# Fitting an antibody to a Mut7-C domain protein

The site on this bacterial ubiquitin Mut7-C domain-containing protein posed a problem of mixed chemistry. Aromatic and aliphatic side chains lay among charged ones, so a binder had to cover greasy surface without stranding polar groups away from water. All structures and outcomes described here were computed, and none was measured.

The target sequence: MAKQTRIFLYGSLRPDIAQESMREYLQQNPLPLTDLLKRLPVRAERVQLVMVNHKAVPFDYAVCPGDRVALFPREYMIFADWKNFRS

The starting antibody Fv: VH: EVQLVESGGGLVKPGGSLRLSCAASGFTFSSALMNWVRQAPGKGLEWVGRIVTKSAGAPTDYAAPVKGRFTISRDDSKNTLYLQMNSLKSEDTAVYYCTTERYDYSTGETSSYWGQGTLVTVSS VL: QSVLTQPPSVSGAPGQRVTISCTGSSSDSGGFIGFYWYQQLPGTAPKLIIYGNNKRASGVPDRFSASKSGPSASLAITGLQAEDEADYYCQSFELGEEFTTVFGTGTKVTVL

The predicted pose of the binder on its target:
Amino acid sequence: MAKQTRIFLYGSLRPDIAQESMREYLQQNPLPLTDLLKRLPVRAERVQLVMVNHKAVPFDYAVCPGDRVALFPREYMIFADWKNFRS
Amino acid sequence: EVQLVESGGGLVKPGGSLRLSCAASGFTFSSALMNWVRQAPGKGLEWVGRIVTKSAGAPTDYAAPVKGRFTISRDDSKNTLYLQMNSLKSEDTAVYYCTTERYDYSTGETSSYWGQGTLVTVSS
Amino acid sequence: QSVLTQPPSVSGAPGQRVTISCTGSSSDSGGFIGFYWYQQLPGTAPKLIIYGNNKRASGVPDRFSASKSGPSASLAITGLQAEDEADYYCQSFELGEEFTTVFGTGTKVTVL
Repeated sequence: MAKQTRIFLYGSLRPDIAQESMREYLQQNPLPLTDLLKRLPVRAERVQLVMVNHKAVPFDYAVCPGDRVALFPREYMIFADWKNFRS
Repeated sequence: EVQLVESGGGLVKPGGSLRLSCAASGFTFSSALMNWVRQAPGKGLEWVGRIVTKSAGAPTDYAAPVKGRFTISRDDSKNTLYLQMNSLKSEDTAVYYCTTERYDYSTGETSSYWGQGTLVTVSS
Repeated sequence: QSVLTQPPSVSGAPGQRVTISCTGSSSDSGGFIGFYWYQQLPGTAPKLIIYGNNKRASGVPDRFSASKSGPSASLAITGLQAEDEADYYCQSFELGEEFTTVFGTGTKVTVL
């Protein structure tokens, strides 16, 4: 059954300076994160960290309908050690 | 080597405005993400907001209690971070620190730098 | 608004081990990522002691250590010394409507 997957964009990933951070995506089936990124108005190379349901995930992660997805850009250099955020 | 020096604090009445400055030296200011953090007398630390580099479009983030009232800006030609505070309230009384964290990719180390702070008192 | 809760105070005798918990409230806006710990001596600006959940900052003795388990973090001080008497704050980042920094409520460590 389709559910609204919530997508949060931070920093330079937001398309407008007006700063709505969240987008909704009606999703019926699991979708690889790489495919989800293609459907968003973001440059994938600008994304440094992806969190799904409060956990850092690799880019081959399968996003399920209703998930909470947060995308972080590279300009937050404090996440340079992003591998520690997966555990 | 790295120094951050805040200035512009003082006594102001509720509803008033004040502009804080943070003079930076000893590092490449234009490449740094900068924060403001405050501490009310005898209380804990409270993050106020941040500004990212101009190369990233200088995006800002604010804590809820100050959003809409405070504005963070930077002047990279002067190595200076600013905090414009409007519609001040008594709960804004605090020492205000500018701070930055720097990551060294060659060593994997993070360093944190803080100024000495500047006191803002909001009182009738 | 999200809160990182710490005990108001902990105490120990010299040489003992104390721990400070830092627990985030769960919210639908996001979770906490990356835990940092600061020591604040009286009348001074805070000093970073732990970054990236468990990494000691330069010059910090190895009797300081930290760990993270889900939304909770813990700082441990072993071999407690008089100079460790200070306020300690955890800090994290929250992925809500805004990308915010959140400090813990603070813990006073008293050396008996």

H: and L: mark the binder's heavy and light chains, and target residues carry no prefix. Numbering is sequential along each chain. Each step was made from, and compared with, the best design so far, called the template.

## CDR-L3 and the target's strands

The first change, L:L95Y, replaced a leucine that lay against M51 and F72 and made a backbone hydrogen bond to R68. The predicted binding verdict was favorable, and the variant became the template. Tyrosine kept those contacts, extended to Y10 and A70, and hydrogen-bonded to H54. A broad ring with a polar tip probably suited this partly greasy, partly polar surface.

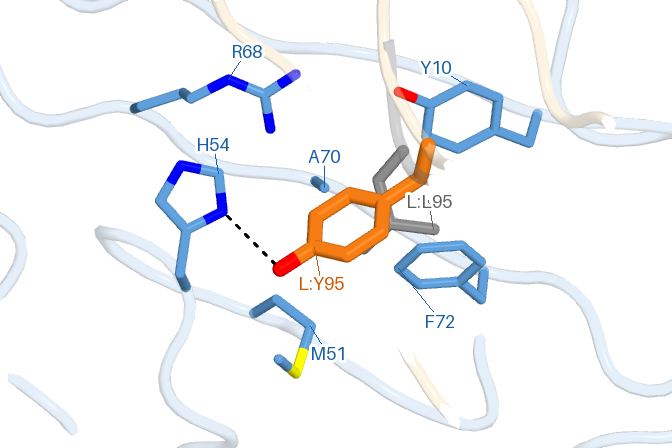
L:L95Y, with the old side chain gray, the new one orange, and target residues Y10, M51, H54 and F72 blue. In every panel, a dashed line is a polar contact in that particular model; the text counts only contacts that most of the models share.

The next step combined H:T110Y and L:A57P, at positions without steady target contact, with L:Y95L, which removed the ring lying between Y10 and H54. Judged against the template, the modelled hold was looser. H:Y110 reached I78 and L:P57 stayed clear of the target, while leucine gave up the H54 bond. The reversion was the likeliest cause, though it was not isolated here.

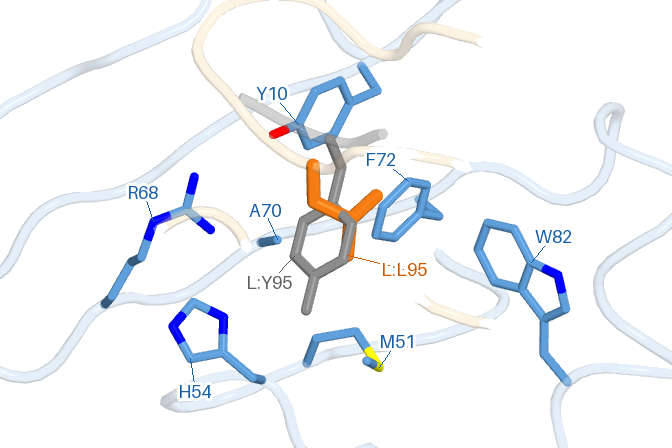
L:Y95L among target residues Y10, M51, H54 and F72.

## The loops around the site

L:Y36R changed a CDR-L1 tyrosine that had no lasting partner on the target. The variant was predicted to bind about equally and was not kept. Arginine met I78, but the backbone hydrogen bond from L:G52 to N84 disappeared, perhaps offsetting any gain.

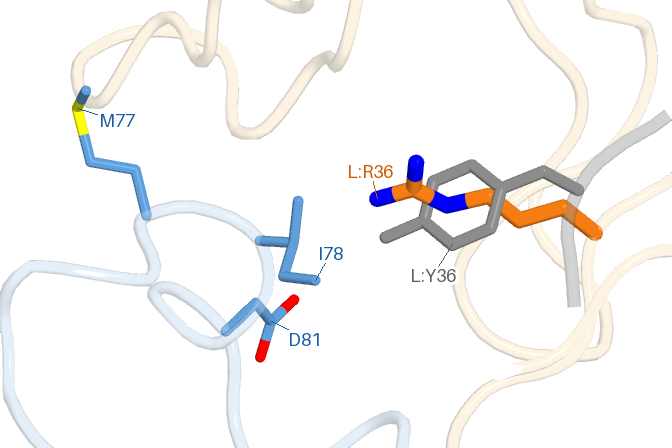
L:Y36R near target residues M77, I78 and D81.

H:Y103L, L:K55R and L:E97D came together. The tyrosine had rested on A80, the lysine had grazed D81 and N84, and the glutamate had made a backbone bond to S21 near the like-charged E20. Computed affinity was maintained, and the template stood. L:D97 kept the S21 bond without crowding E20, while H:L103 only brushed M77 and L:R55 only brushed D81. Reduced repulsion may have balanced lost packing.

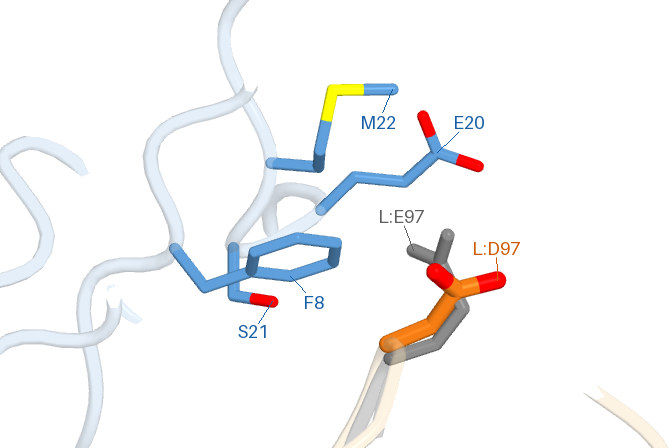
L:E97D near target residues E20, S21 and M22.

H:A56Q lengthened a CDR-H2 alanine that touched E75. Predicted binding remained comparable, so alanine stayed. Glutamine still touched E75 and added a hydrogen bond to R46, which may have been worth little more than the bonds to water it replaced.

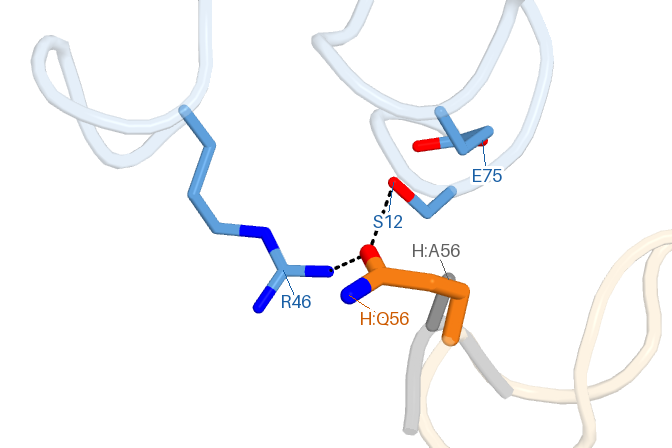
H:A56Q with target residues S12, R46 and E75.

L:G52Y put a ring on the CDR-L2 glycine that bonded to N84. The expected strength of binding persisted, and the change was set aside. Tyrosine lay against I78, N84 and F85 and hydrogen-bonded to the backbone of I78. There was evidently room for it, but the new contacts may only have compensated for the lost N84 bond.

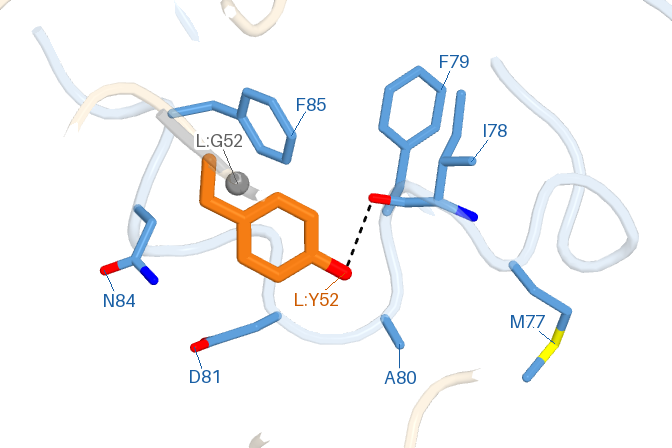
L:G52Y with target residues I78, N84 and F85.

## The CDR-L3 backbone

L:Y36A, L:Y95L and L:G96W altered, respectively, a tyrosine without steady contact, the tyrosine bonded to H54, and a glycine with a backbone bond to Y10. The predicted verdict was strongly unfavorable. The variant could not be placed reliably on the target, so its contacts offered no explanation and no single change could be blamed.

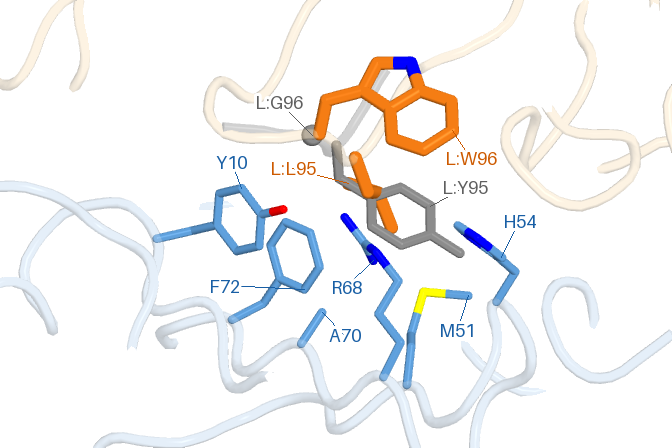
L:Y95L and L:G96W with target residues Y10, H54, R68 and F72.

L:G34V, L:Y51K and L:G96P followed. L:G34 had skimmed F85, the framework residue L:Y51 had no regular partner, and L:G96 had bonded to Y10. The modelled hold was neither firmer nor looser, and none was retained. Valine settled against F85, lysine stayed unengaged, and proline made backbone bonds to Y10 and R68. The loop apparently did not need glycine's flexibility at L:96.

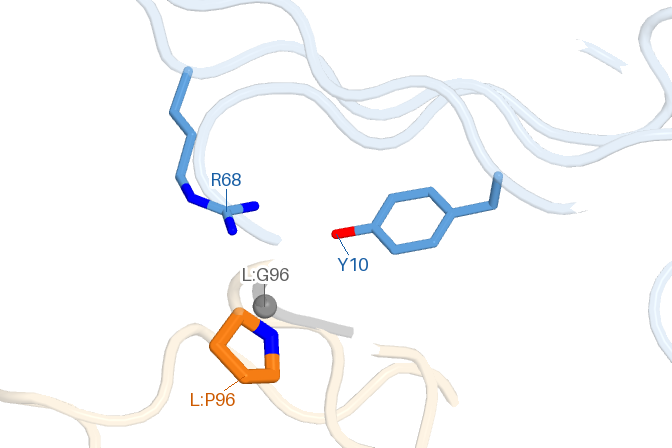
L:G96P beside target residues Y10 and R68.

## The heavy chain and the E75–D81 loop

H:V52E replaced a CDR-H2 valine that leaned on E75. The variant was predicted to bind better and became the template. Glutamate lay against Y76 and hydrogen-bonded to it, while H:L33 gained contact with E75, H:E101 reached I78, and H:A56 shifted from E75 to S12. These gains presumably outweighed the cost of placing a carboxylate near the negative E75.

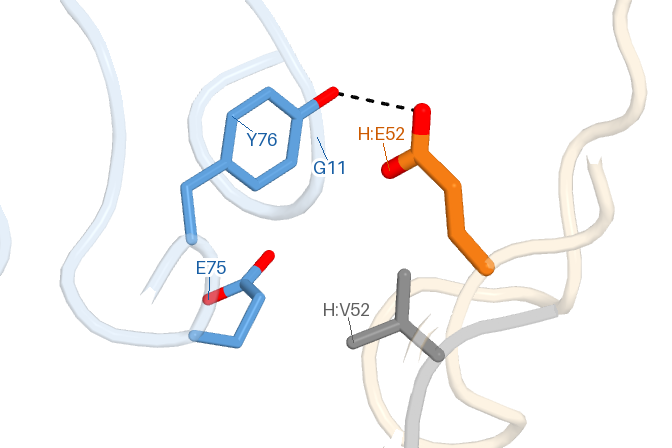
H:V52E with target residues G11, E75 and Y76.

H:L33M exchanged the CDR-H1 leucine that now touched E75 and Y76. With the template as reference, predicted affinity decreased. Methionine found no stable contact, and H:E52 lost its hydrogen bond to Y76. In this setting, the branched leucine may have braced that polar interaction.

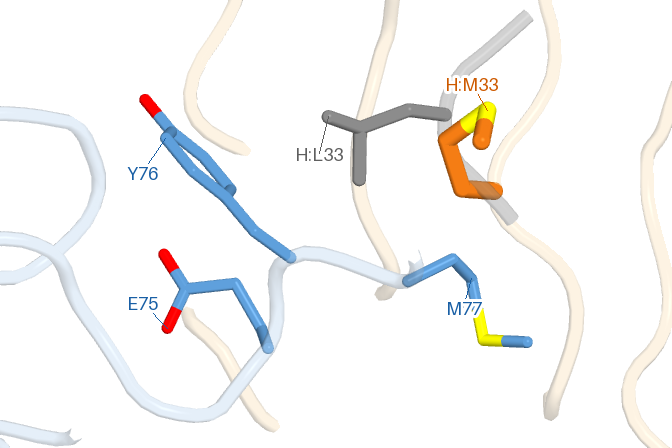
H:L33M with target residues E75, Y76 and M77.

H:E101G, H:R102T and H:Y103F rewrote part of CDR-H3, where glutamate had touched I78, arginine M77, and tyrosine M77, A80 and D81. Computed binding deteriorated sharply. Glycine and threonine no longer engaged the target, and phenylalanine kept M77 and A80 but lost D81. The long charged side chains had probably supplied useful packing surface, although their share could not be separated from that of the tyrosine hydroxyl.

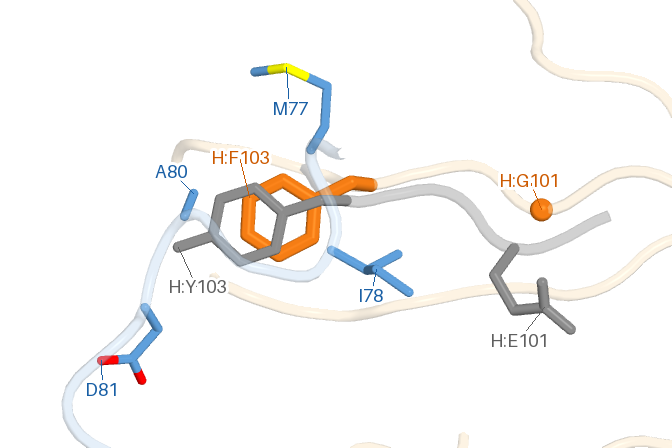
H:Y103F and H:E101G with target residues M77, I78, A80 and D81.

## The light-chain face and the rim at N84

L:Y95L, made alone, removed the ring that spanned Y10, M51, H54, R68, A70 and F72. The predicted strength of binding shrank greatly. Leucine held only F72, supporting the inference that it was too small, and too nonpolar, to serve the whole patch.

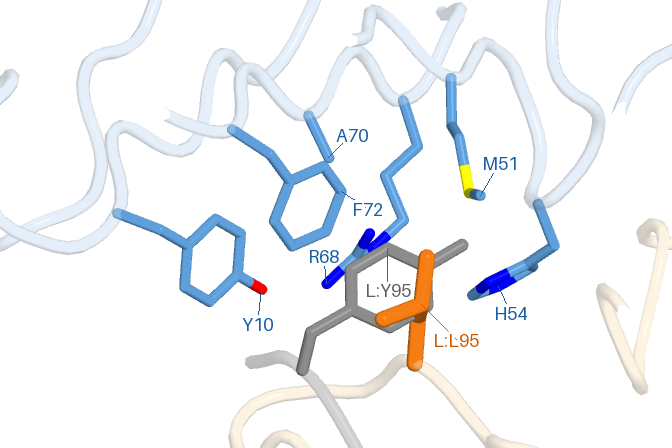
L:Y95L with target residues Y10, M51, H54, A70 and F72.

L:G52K replaced the glycine that, in this template, lightly touched N84 and F85. The computed verdict was heavily unfavorable. Lysine met F85, but heavy-chain contacts rearranged and H:E101 lost I78. Since tyrosine had been tolerated earlier, charge seemed a likelier problem than bulk.

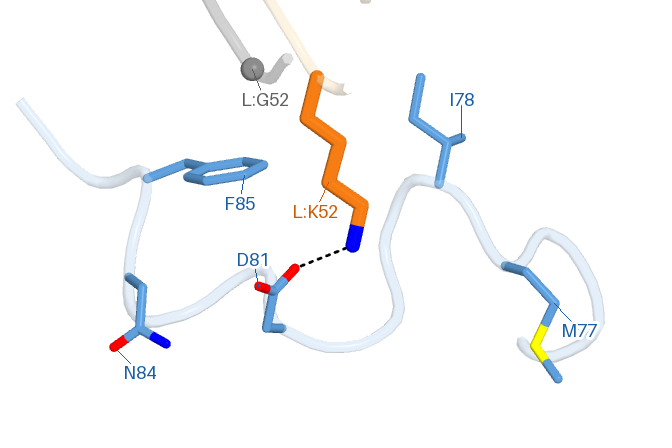
L:G52K with target residues I78, D81, N84 and F85.

## Where the two chains meet at Y76 and I78

H:L33M, H:T110Y and L:F99L were made together. The leucine had touched E75 and Y76, the threonine had no steady contact, and the phenylalanine had lain against Y10, F72, Y76 and F79. The predicted hold was firmer, and all three changes entered the template. H:M33 covered Y76 and I78, H:Y110 joined it at I78, and L:L99 kept the old ring's partners except F72. Fuller enclosure of I78 was a plausible reason. Yet H:L33M alone had been unfavorable, so its effect seemed to depend on context, and no single change earned the credit.

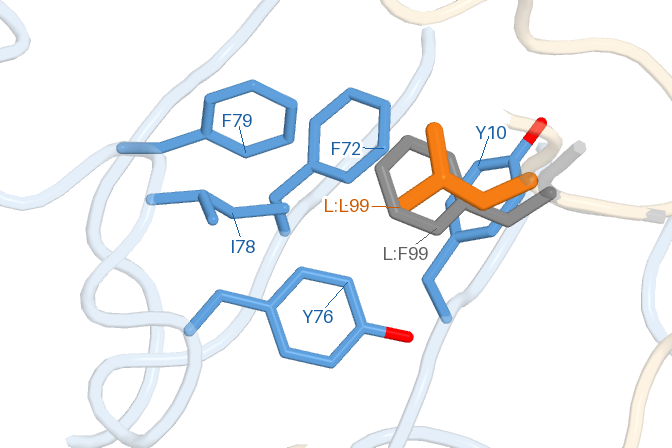
L:F99L with target residues Y10, F72, Y76, I78 and F79.

## Polar groups near D81 and H54

L:G52E put a carboxylate where glycine had skirted N84 and F85. The variant was predicted to bind far worse. Glutamate touched F85 but sat near the negative D81, and a hydrogen bond from L:Y36 to the I78 backbone was lost. Repulsion may have contributed, but lysine had also fared badly, suggesting that either charge was costly to shield from water here.

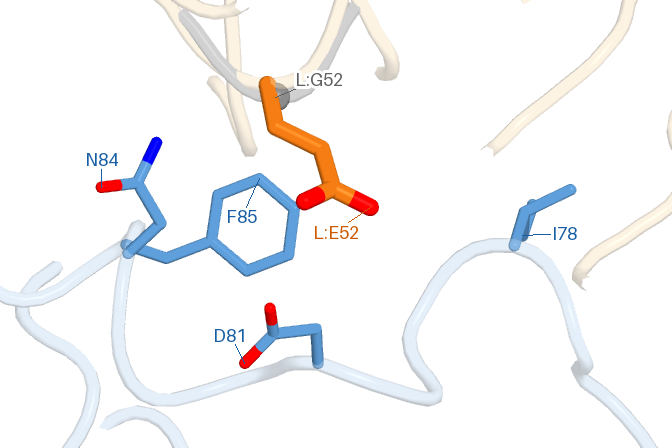
L:G52E with target residues I78, D81, N84 and F85.

L:Y95L was then made in the updated template, where tyrosine still covered the strands and bonded to H54. Expected affinity decreased steeply. Leucine touched only H54 and F72, without the hydrogen bond, and L:I33 lost L49 and F72. New bonds from H:Y105 to Q48 and from L:G96 to R68 apparently could not compensate.

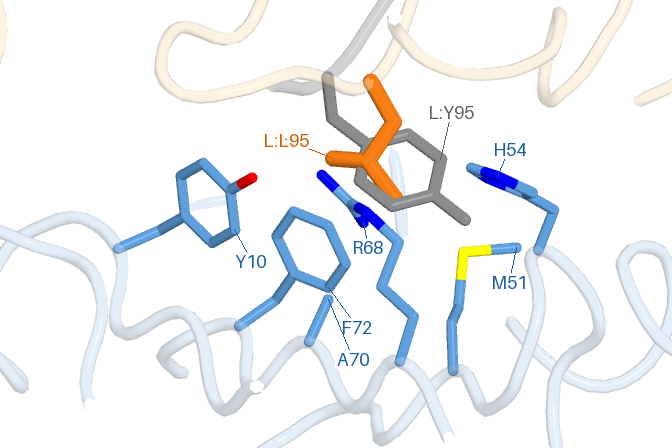
L:Y95L with target residues M51, H54, R68 and F72.

H:E52T, L:G30F and L:Y95F replaced the glutamate bonded to Y76, a glycine that grazed H54, and the tyrosine bonded to H54. Modelled binding deteriorated greatly. H:T52 rested on E75 and Y76, L:F30 made a backbone bond to H54, and L:F95 kept most of the ring's packing but lost R68. The side-chain hydrogen bonds to Y76 and H54 were gone, a likely cost, although the added bulk at L:30 could also have mattered.

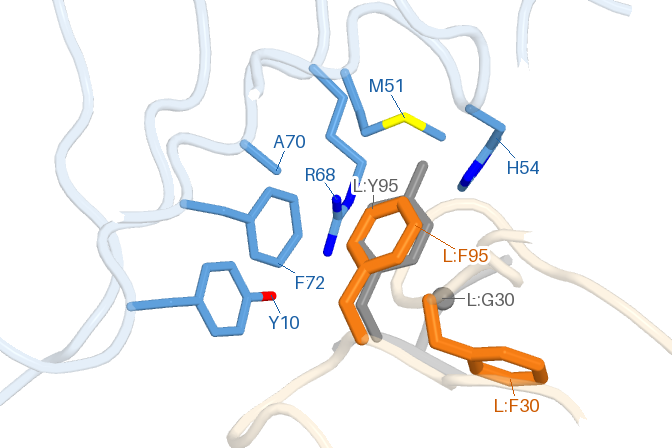
L:Y95F and L:G30F with target residues Y10, M51, H54 and R68.

## The whole interface

The best design carried L:L95Y, H:V52E, H:L33M, H:T110Y and L:F99L. It had a confidently modelled interface and was predicted to bind far better than the start.

Its sequence: VH: EVQLVESGGGLVKPGGSLRLSCAASGFTFSSAMMNWVRQAPGKGLEWVGRIETKSAGAPTDYAAPVKGRFTISRDDSKNTLYLQMNSLKSEDTAVYYCTTERYDYSTGEYSSYWGQGTLVTVSS VL: QSVLTQPPSVSGAPGQRVTISCTGSSSDSGGFIGFYWYQQLPGTAPKLIIYGNNKRASGVPDRFSASKSGPSASLAITGLQAEDEADYYCQSFEYGEELTTVFGTGTKVTVL

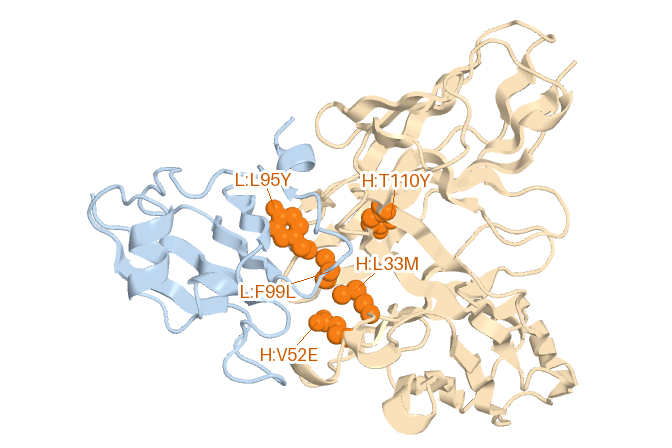
The final complex, with the target pale blue, the binder pale orange, and side chains that differ from the start as orange spheres.

The predictions most clearly favored tyrosine at L:95, with its ring across the target's strands and a hydrogen bond to H54. They also favored glutamate at H:52, bonded to Y76 despite the nearby E75. Hydrophobic side chains at L:33, L:93 and L:99 covered F79, while long or aromatic ones at H:101 to H:103 lined M77, I78 and A80. H:M33, H:Y110 and L:L99 were supported only as a set.

The predictions argued against leucine at L:95, either charge at L:52, methionine at H:33 on its own, and trimming the CDR-H3 side chains together. Extra contacts at the rim, as with glutamine at H:56 or tyrosine at L:52, brought no predicted gain.